User: The target is holo-[acyl-carrier-protein] synthase from Chlamydiota: MIRGLGIDIIEVARINKVLEGENGRSFLERVFTSTESDYCRRHRSSAKHFAGRWAAKEAIAKALGTGLREEINWTDIEILNDDQGKPYVILSGRLNQKFENPNIMISISHCDTHASAVAIWTT

The starting antibody Fv, with its heavy chain (HC) and light chain (LC) each numbered sequentially, is: VH: QVQLVQSGAEVKKPGASVKVSCKAFGYTFTSHYIHWVRQAPGQGLEWVGWINPDGGYTKYAQKFQGRVTMTRDTSISTAYMELSRLRSDDTAVYYCARLIMSVSVGQKDVWGQGTMVTVSS VL: DIQMTQSPSSVSASVGDRVTIACRASQEINLYLNWYQQRPGKAPQLLIYAAEFLASGVPSRFSGSGSGTDFTLTINSLQPEDFATYYCQQYDRKPWTFGGGTKLEIK

In silico complex, binder last:
């Protein structure tokens, strides 16, 4: 039933600093899809939302038992929201093929200083 | 406690092969990539490649492609690096390591103690 | 491959000094830079990750800064145990590459 579990925590200040730096656009393009970036930017505190998605991607990689940067590109994992605002996961074709179309459930929470995410890989 | 323990020093002649082992303790072996990094005497660090113990997938630096083979045995939590057609400039300490490739809070790497491989005629 | 160039190759300093070590990438690597400390006869150990964040257990006298192509490691109030060689390493693009090292000698 449950095949993997991952949790991660990321400091919001780290993301905020990257986004405000001269290389923030390059970072966003490598880590997030345009859809993810557009969603996060619609919020006043966009850094919390970027941090949440970053934490979710880390948590998903842990749940799948693989590493970001070694074998997975950041945009192989896309975190979107449904009509109710609930986050859900889209994996690239390569990851779906590798893991046989895994079912991934996530939850994201954040405060002013941190964002966290949990990911569960189910059958 | 998490640690990586490597096999002992090796002395080889040019043209031979060497196989270095790296046994993992204190964590789920298949949950982390094992990187191999070497250091020639008095020189800097050089990345050789990685293995994902879950599935056995590898990536090698181009310099070593065709001469290096990384494998693992998950039943004994051990990774291996084999380097063939040895030359004198392969003389180095070879490390296995869990490197940090994320930006998550509380990160700490783990390195093996190193294995000296000496290639001399 | 991304070439990492460190300067200086060596430096001598006294206890209490402030030391700065530079690392330059041949291509833009954003913030994906690690710093390692290697004491004589020991394996390397992570000091700084993501250009500026201290690894677990690292003293606050160490700091990292920079992004893009130009990065620095700073040691404030140098201590005797800081006698070591320091390496930068990029992890933006395969293959992951290291700088040539900076040897810090304490006088």
């Amino acid at each position: 039933m449950i095949r993997g579990l991952g949790i991660d925590i990321i400091e919001v200040a780290r993301i905020n600093k990257v986004l405000e730096g001269e290389n923030g656009r390059s970072f966003l393009e490598r880590v997030f899809t345009s859809t993810e970036s557009d969603y996060c930017r619609r919020h006043r505190s966009s850094a919390k939302h970027f941090a949440g998605r970053w934490a979710a991607k880390e948590a998903i990689a842990k749940a799948l038992g693989t590493g970001l940067r070694e074998e997975i590109n950041w945009t192989d994992i896309e975190i979107l929201n449904d009509d109710q605002g609930k986050p859900y996961v889209i994996l690239s074709g390569r990851l779906n093929q590798k893991f046989e179309n895994p079912n991934i459930m996530i939850s994201i929470s954040h405060c002013d200083t941190h964002a966290s995410a949990v990911a569960i890989w189910t059958t | 406690q998490v640690q990586l323990v490597q096999s002992g020093a090796e002395v080889k002649k040019p043209g031979a092969s060497v196989k270095v082992s790296c046994k993992a303790f204190g964590y789920t072996f298949t949950s982390h990539y094992i990187h191999w990094v070497r250091q020639a005497p008095g020189q800097g660090l050089e990345w050789v490649g990685w293995i994902n113990p879950d599935g056995g997938y590898t990536k090698y630096a181009q310099k070593f492609q065709g001469r290096v083979t990384m494998t693992r045995d998950t039943s004994i939590s051990t990774a291996y690096m084999e380097l063939s057609r040895l030359r004198s400039d392969d003389t180095a300490v070879y490390y296995c390591a869990r490197l940090i490739m994320s930006v998550s809070v509380g990160q700490k790497d783990v390195w093996g103690q190193g294995t000296m491989v000496t290639v001399s005629s | 491959d991304i070439q990492m160039t460190q300067s200086p190759s060596s430096v001598s300093a006294s206890v209490g000094d402030r030391v700065t070590i530079a690392c330059r990438a041949s291509q833009e690597i954003n913030l994906y830079l690690n710093w390692y400390q290697q004491r004589p006869g020991k394996a390397p150990q992570l000091l700084i990750y993501a250009a500026e964040f201290l690894a677990s257990g690292v003293p606050s006298r160490f700091s990292g800064s920079g992004s893009g192509t130009d990065f620095t490691l700073t040691i404030n109030s140098l201590q005797p145990e800081d006698f070591a060689t320091y390496y930068c390493q990029q992890y933006d693009r395969k293959p992951w590459t290291f700088g040539g090292g900076t040897k810090l000698e304490i006088k």

All structures and binding effects discussed here are computed rather than measured.

What does HC Asp54Asn do?

Expert: Predicted affinity increases, and this design becomes the parent. In CDR-H2, the aspartate only grazes target Gly65, and the asparagine lightly brushes target Leu64 and Gly65. Nearby, HC Asn52 gains a hydrogen bond to the backbone of target Gly65, while HC Tyr33 trades its bond to target Thr66 for one to the Gly67 backbone. Removing the charge may let these neighbors settle against the target loop.

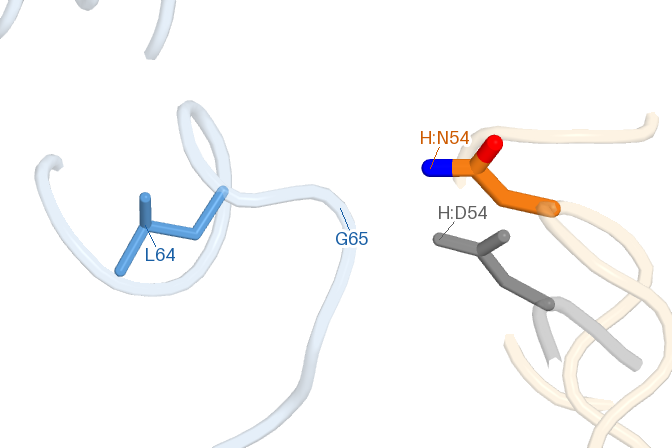
HC Asp54Asn is shown with the old side chain in gray, the new one in orange, and target Leu64 and Gly65 in blue. Only one of the repeated predictions is pictured each time, with dashes for its possible hydrogen bonds; the discussion ignores those that don't recur across predictions.

User: What about HC Ser102Asn?

Expert: The mutation is predicted to be neutral, so the parent keeps its serine. This CDR-H3 residue makes only glancing contact with target Glu58 and Trp74. The longer asparagine rests against that glutamate, but the closer contact brings no evident advantage.

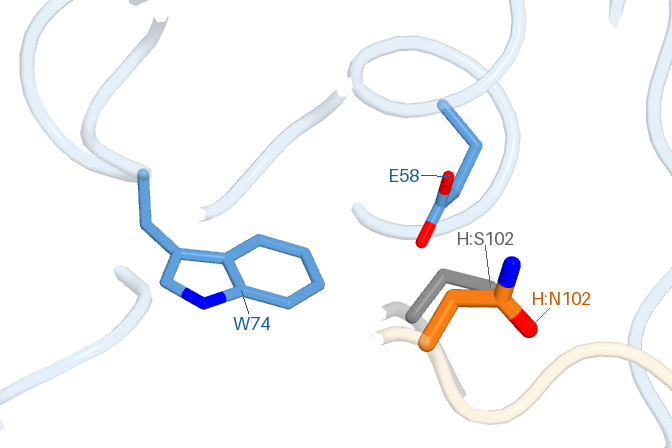
HC Ser102Asn is shown beside target Glu58 and Trp74.

User: How does LC Phe53Ser fare?

Expert: Predicted binding is stronger, and the mutation is carried forward. The CDR-L2 phenylalanine lies against target Arg14 and Val18, whereas serine forms a hydrogen bond to the arginine. LC Tyr49 loses its own bond to that residue, and LC Lys94 gains one to the backbone of target Arg69. A small hydroxyl group may suit this charged spot better than a bulky ring.

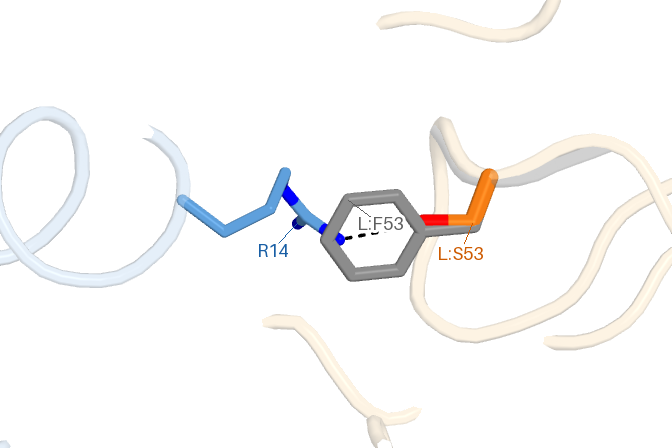
LC Phe53Ser is shown near target Arg14, with the old binder laid onto the new pose.

User: What happens with LC Glu28Ser?

Expert: Predicted affinity decreases, and the parent stays as it is. The CDR-L1 glutamate hydrogen-bonds to target Asn23, which the shorter serine hardly reaches. LC Asn30 also loses its contact with target Phe27, suggesting that the longer side chain helps hold this loop against the target.

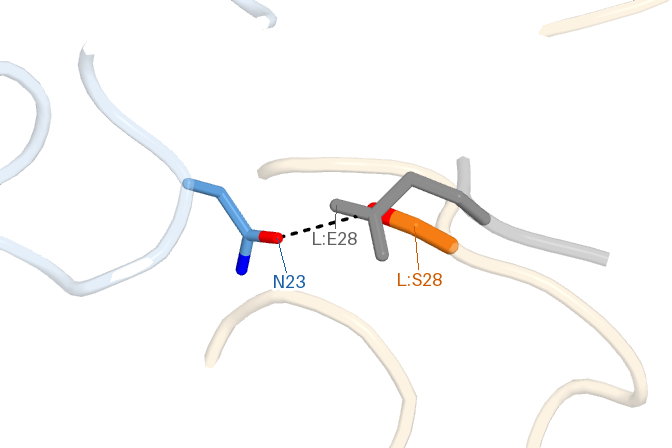
LC Glu28Ser is shown next to target Asn23.

User: And LC Glu52Val?

Expert: This mutation is predicted to be deleterious and is not kept. In CDR-L2, the glutamate lies along target Lys17 and forms a salt bridge with it. Valine has no charge and scarcely meets the lysine. Contacts appear elsewhere, including LC Leu31 with target Trp54 and LC Tyr32 with target Trp74, but they apparently cannot make up for the lost charge pair.

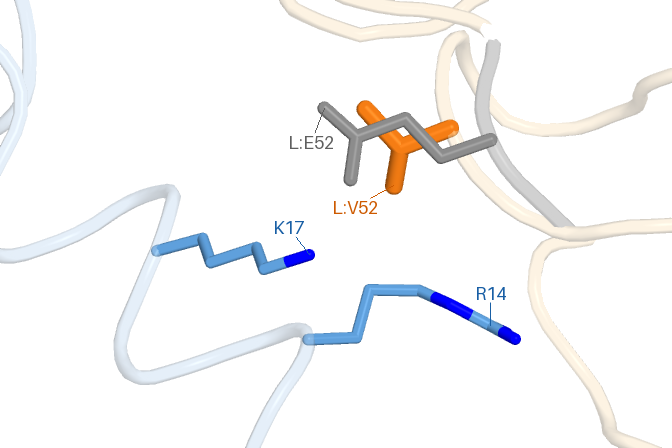
LC Glu52Val is shown with target Arg14 and Lys17.

User: What is the effect of HC Tyr33His?

Expert: Predicted binding is weaker, so tyrosine stays. From CDR-H1, it packs against target Thr66, Glu70 and Glu71, and hydrogen-bonds to target Glu71 and the Gly67 backbone. Histidine keeps the packing but replaces those bonds with one to target Glu70. LC Lys94 also loses its bond to the backbone of target Arg69. The smaller ring probably cannot reach the partners that tyrosine does.

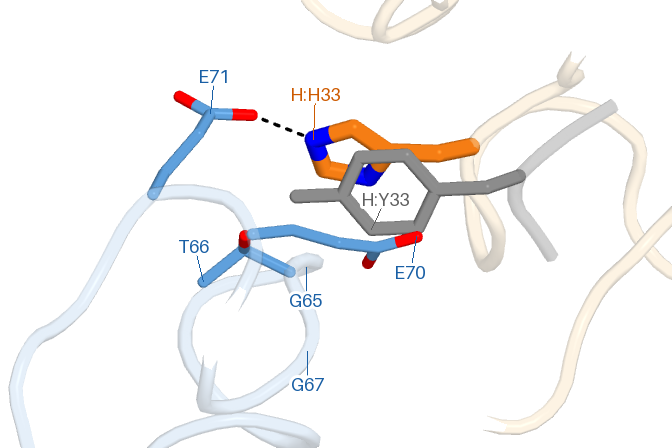
HC Tyr33His is shown among target Gly65, Thr66, Gly67, Glu70 and Glu71.

User: How does HC Asn52Asp compare with the parent?

Expert: Predicted affinity decreases sharply, and the design is set aside. The CDR-H2 asparagine hydrogen-bonds to target Glu71 and the backbone of target Gly65. The variant has no reliably modelled binding position, so its contacts are unknown. Aspartate is similar in size, but it lacks the amide donor and would bring a negative charge close to that glutamate, which may explain the loss.

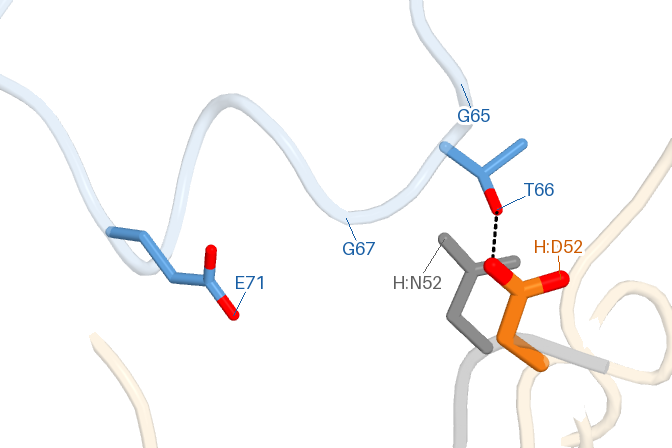
HC Asn52Asp is shown with target Gly65, Thr66, Gly67 and Glu71.

User: What does HC Ser104Leu do?

Expert: It is predicted to be strongly deleterious, and the parent is unchanged. The CDR-H3 serine hydrogen-bonds to Asp8 on a target strand. With leucine, the complex cannot be modelled with confidence. A leucine side chain cannot make that bond, and its bulk may also crowd the site.

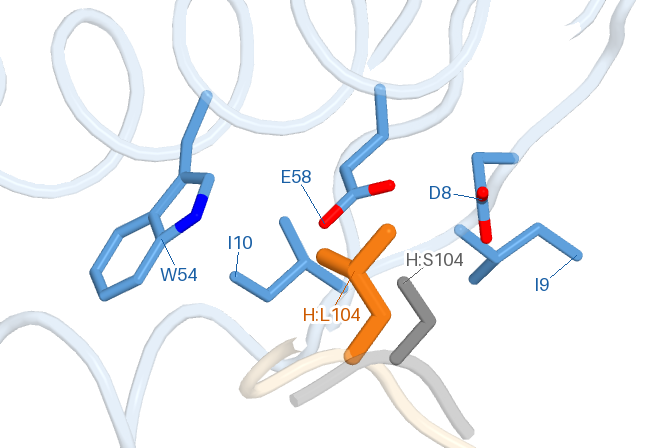
HC Ser104Leu is shown amid target Asp8, Ile9, Ile10, Trp54 and Glu58.

User: What about LC Tyr91Arg?

Expert: Predicted binding is much weaker, so the mutation is dropped. This CDR-L3 tyrosine hydrogen-bonds to target Arg69 through its backbone, and the variant gives no dependable structure to compare. Arginine could offer the same backbone group, so a plausible cause is the positive charge it would place near target Arg69.

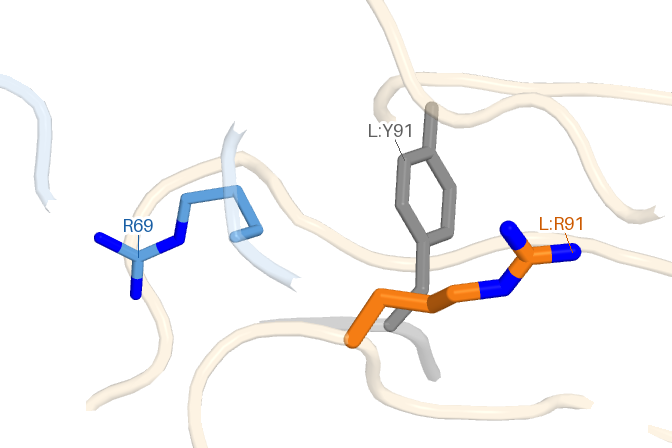
LC Tyr91Arg is shown beside target Arg69.

User: How does LC Asn30Asp turn out?

Expert: Predicted affinity is essentially unchanged, and the parent stands. Both side chains sit against target Phe27 from CDR-L1, and aspartate adds a salt bridge to target Arg30. The cost of stripping water from the charged groups may cancel what the pairing offers.

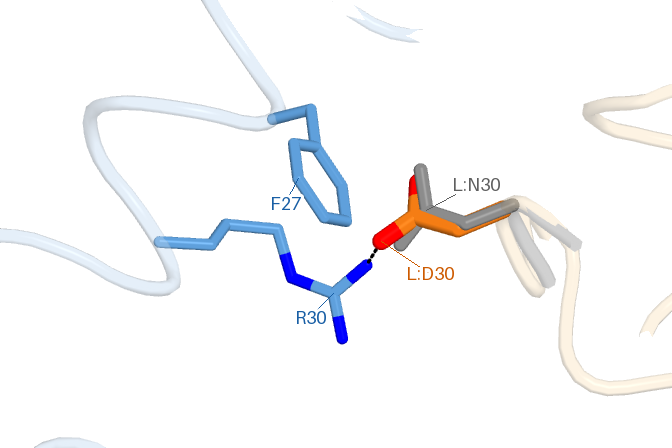
LC Asn30Asp is shown with target Phe27 and Arg30.

User: And HC Val103Pro?

Expert: A large decrease in affinity is predicted, so valine remains. Either residue at this CDR-H3 position contacts target Trp54, and the variant even adds packing of HC Tyr33 with target Gly67 and of LC Trp96 with target Arg69. The contacts do not explain the result. Proline restricts the backbone and removes its amide hydrogen, which might strain the loop.

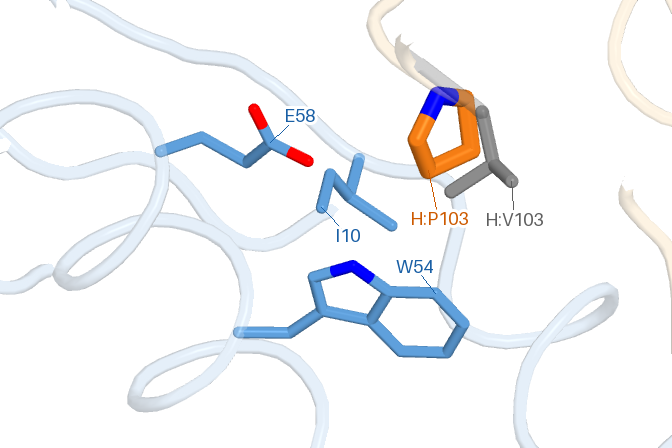
HC Val103Pro is shown near target Ile10, Trp54 and Glu58.

User: What happens with LC Tyr91Trp?

Expert: Predicted binding is about the same, and the mutation is not adopted. The backbone hydrogen bond to target Arg69 gives way to packing against that residue. LC Trp96 also gains contact with that arginine, as does LC Tyr32 with target Trp74. The added packing may roughly balance the lost bond.

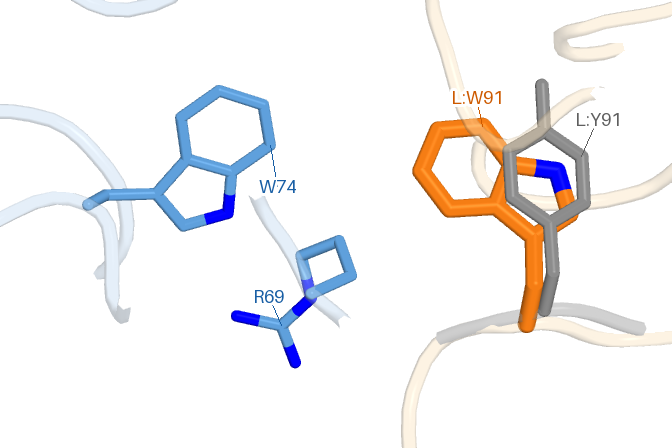
LC Tyr91Trp is shown alongside target Arg69 and Trp74.

User: How does HC Tyr33Arg fare?

Expert: Predicted affinity decreases steeply, and the parent keeps tyrosine. Arginine might seem a natural partner for target Glu70 and Glu71, yet no trustworthy bound arrangement emerges. Together with the histidine design, this suggests that the target loop favors tyrosine's particular shape and its bonds to target Gly67 and Glu71, and that an opposite charge is no substitute.

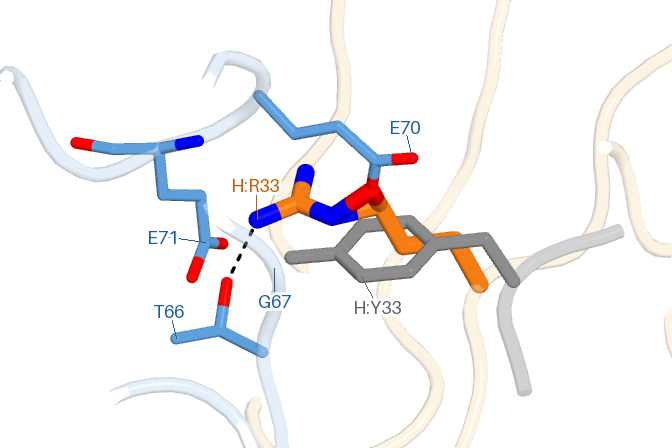
HC Tyr33Arg is shown with target Thr66, Gly67, Glu70 and Glu71.

User: What is the effect of HC Val105Leu?

Expert: The change is predicted to be highly deleterious and is left out. The CDR-H3 valine makes a backbone-to-backbone hydrogen bond with target Ile9 and nestles against target Ile9 and Glu11. The leucine design cannot be placed on the target with any certainty. Valine's beta-branched side chain favors an extended backbone, so the longer leucine may disturb this strand pairing despite being similarly hydrophobic.

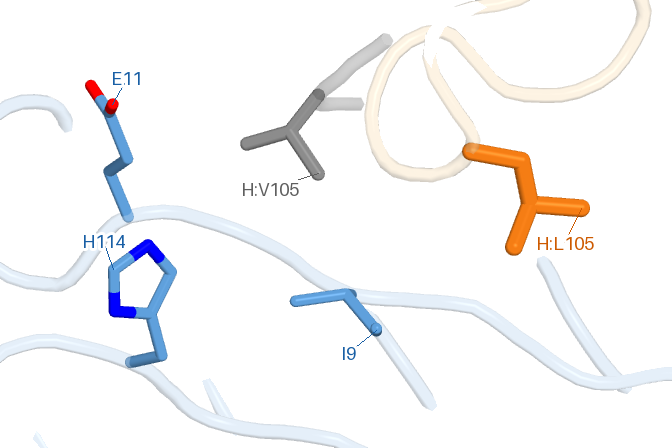
HC Val105Leu is shown near target Ile9, Glu11 and His114, with the variant laid onto the parent's pose.

User: What about HC His35Tyr?

Expert: Predicted binding is far weaker, so histidine is retained. This CDR-H1 residue hydrogen-bonds to target Glu70, while the tyrosine model is too uncertain to assign contacts. Several antibody side chains surround that glutamate, including HC Trp50 and LC Trp96, and there may be no room for a larger ring.

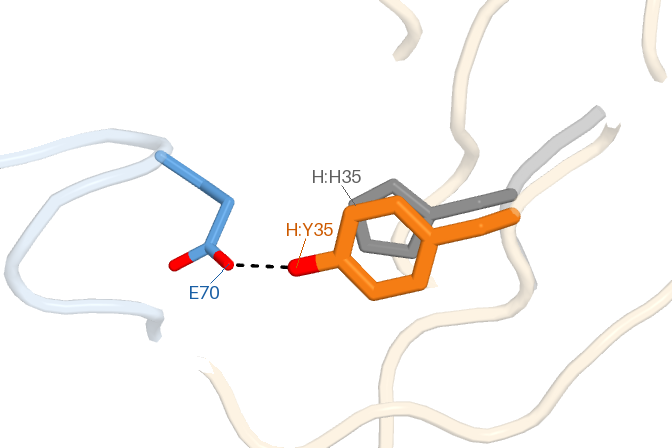
HC His35Tyr is shown next to target Glu70.

User: What does LC Asn30Leu do?

Expert: It is predicted to be beneficial, and this design is the new parent. Where the asparagine leans only on target Phe27, leucine packs against both Phe27 and Arg30 of the target. LC Tyr32 also gains contact with target Trp74. Since aspartate is neutral here, this patch seems to reward nonpolar contact with the aromatic ring and the arginine's carbon chain more than charge pairing.

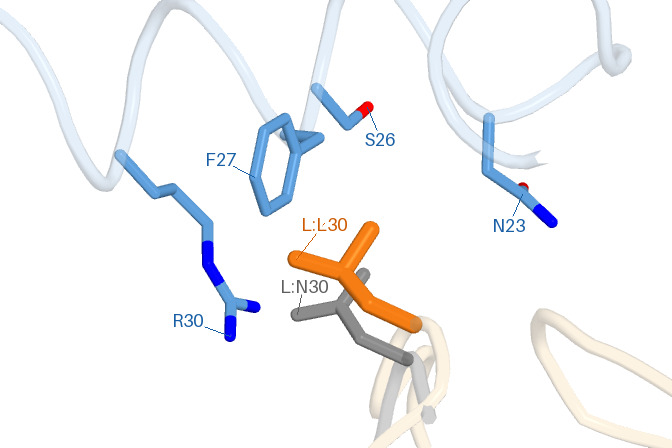
LC Asn30Leu is shown among target Asn23, Ser26, Phe27 and Arg30.

User: How does LC Tyr91Ile compare with the parent?

Expert: Predicted affinity increases, and the mutation is kept. Isoleucine makes the same backbone hydrogen bond to target Arg69 as tyrosine. Elsewhere, LC Glu28 gains a hydrogen bond to target Asn23, and LC Glu52 loses packing against target Arg14. These shifts do not clearly explain the gain. A compact, uncharged side chain may seat the loop better, preserving the bond that tryptophan loses and avoiding arginine's charge.

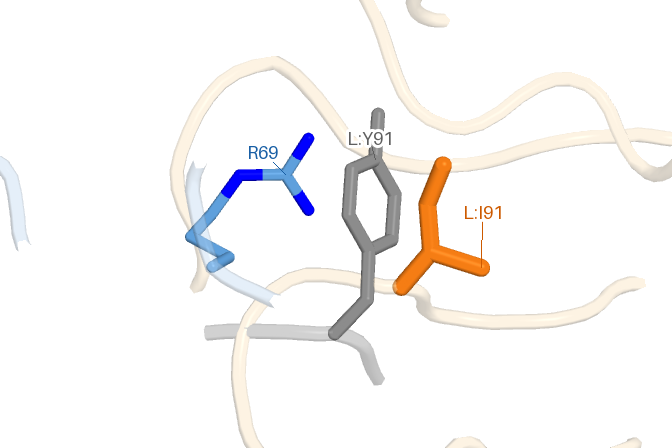
LC Tyr91Ile is shown beside target Arg69.

User: Which design is best overall?

Expert: It is the one combining HC Asp54Asn with LC Asn30Leu/Phe53Ser/Tyr91Ile. Its predicted binding is much stronger than that of the starting antibody, and its interface is modelled with confidence.

Its sequence is: VH: QVQLVQSGAEVKKPGASVKVSCKAFGYTFTSHYIHWVRQAPGQGLEWVGWINPNGGYTKYAQKFQGRVTMTRDTSISTAYMELSRLRSDDTAVYYCARLIMSVSVGQKDVWGQGTMVTVSS VL: DIQMTQSPSSVSASVGDRVTIACRASQEILLYLNWYQQRPGKAPQLLIYAAESLASGVPSRFSGSGSGTDFTLTINSLQPEDFATYYCQQIDRKPWTFGGGTKLEIK

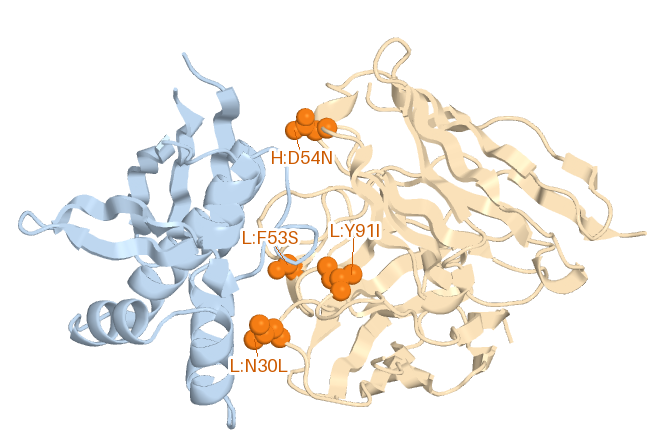
The whole final complex is shown with the target in pale blue, the binder in pale orange, and the side chains that differ from the start as orange spheres.

User: What does this target want from a binder?

Expert: The predictions favor aromatic packing and well-placed hydrogen bonds around the target loop from Gly65 to Glu71. HC Tyr33, His35 and Asn52 supply bonds there, and every replacement tried for them weakens predicted binding. HC Trp50 and LC Trp96 add packing, though neither is varied. Nearby, neutral asparagine is preferred to aspartate at HC position 54.

Along the target strand from Asp8 to Glu11, and at target Trp54, the models favor compact CDR-H3 residues: HC Val103 for packing, HC Ser104 for its hydrogen bond and HC Val105 for strand pairing.

In the LC, they favor Glu28 reaching target Asn23, hydrophobic Leu30 against target Phe27 and Arg30, acidic Glu52 paired with target Arg14 and Lys17, and small, polar Ser53 bonded to target Arg14. Isoleucine does best among the residues tried at LC position 91.

The predictions argue most strongly against introducing charge at HC positions 33 and 52 or LC position 91, enlarging HC positions 35, 104 and 105, and putting proline at HC position 103. An extra contact or salt bridge alone does not ensure higher predicted affinity.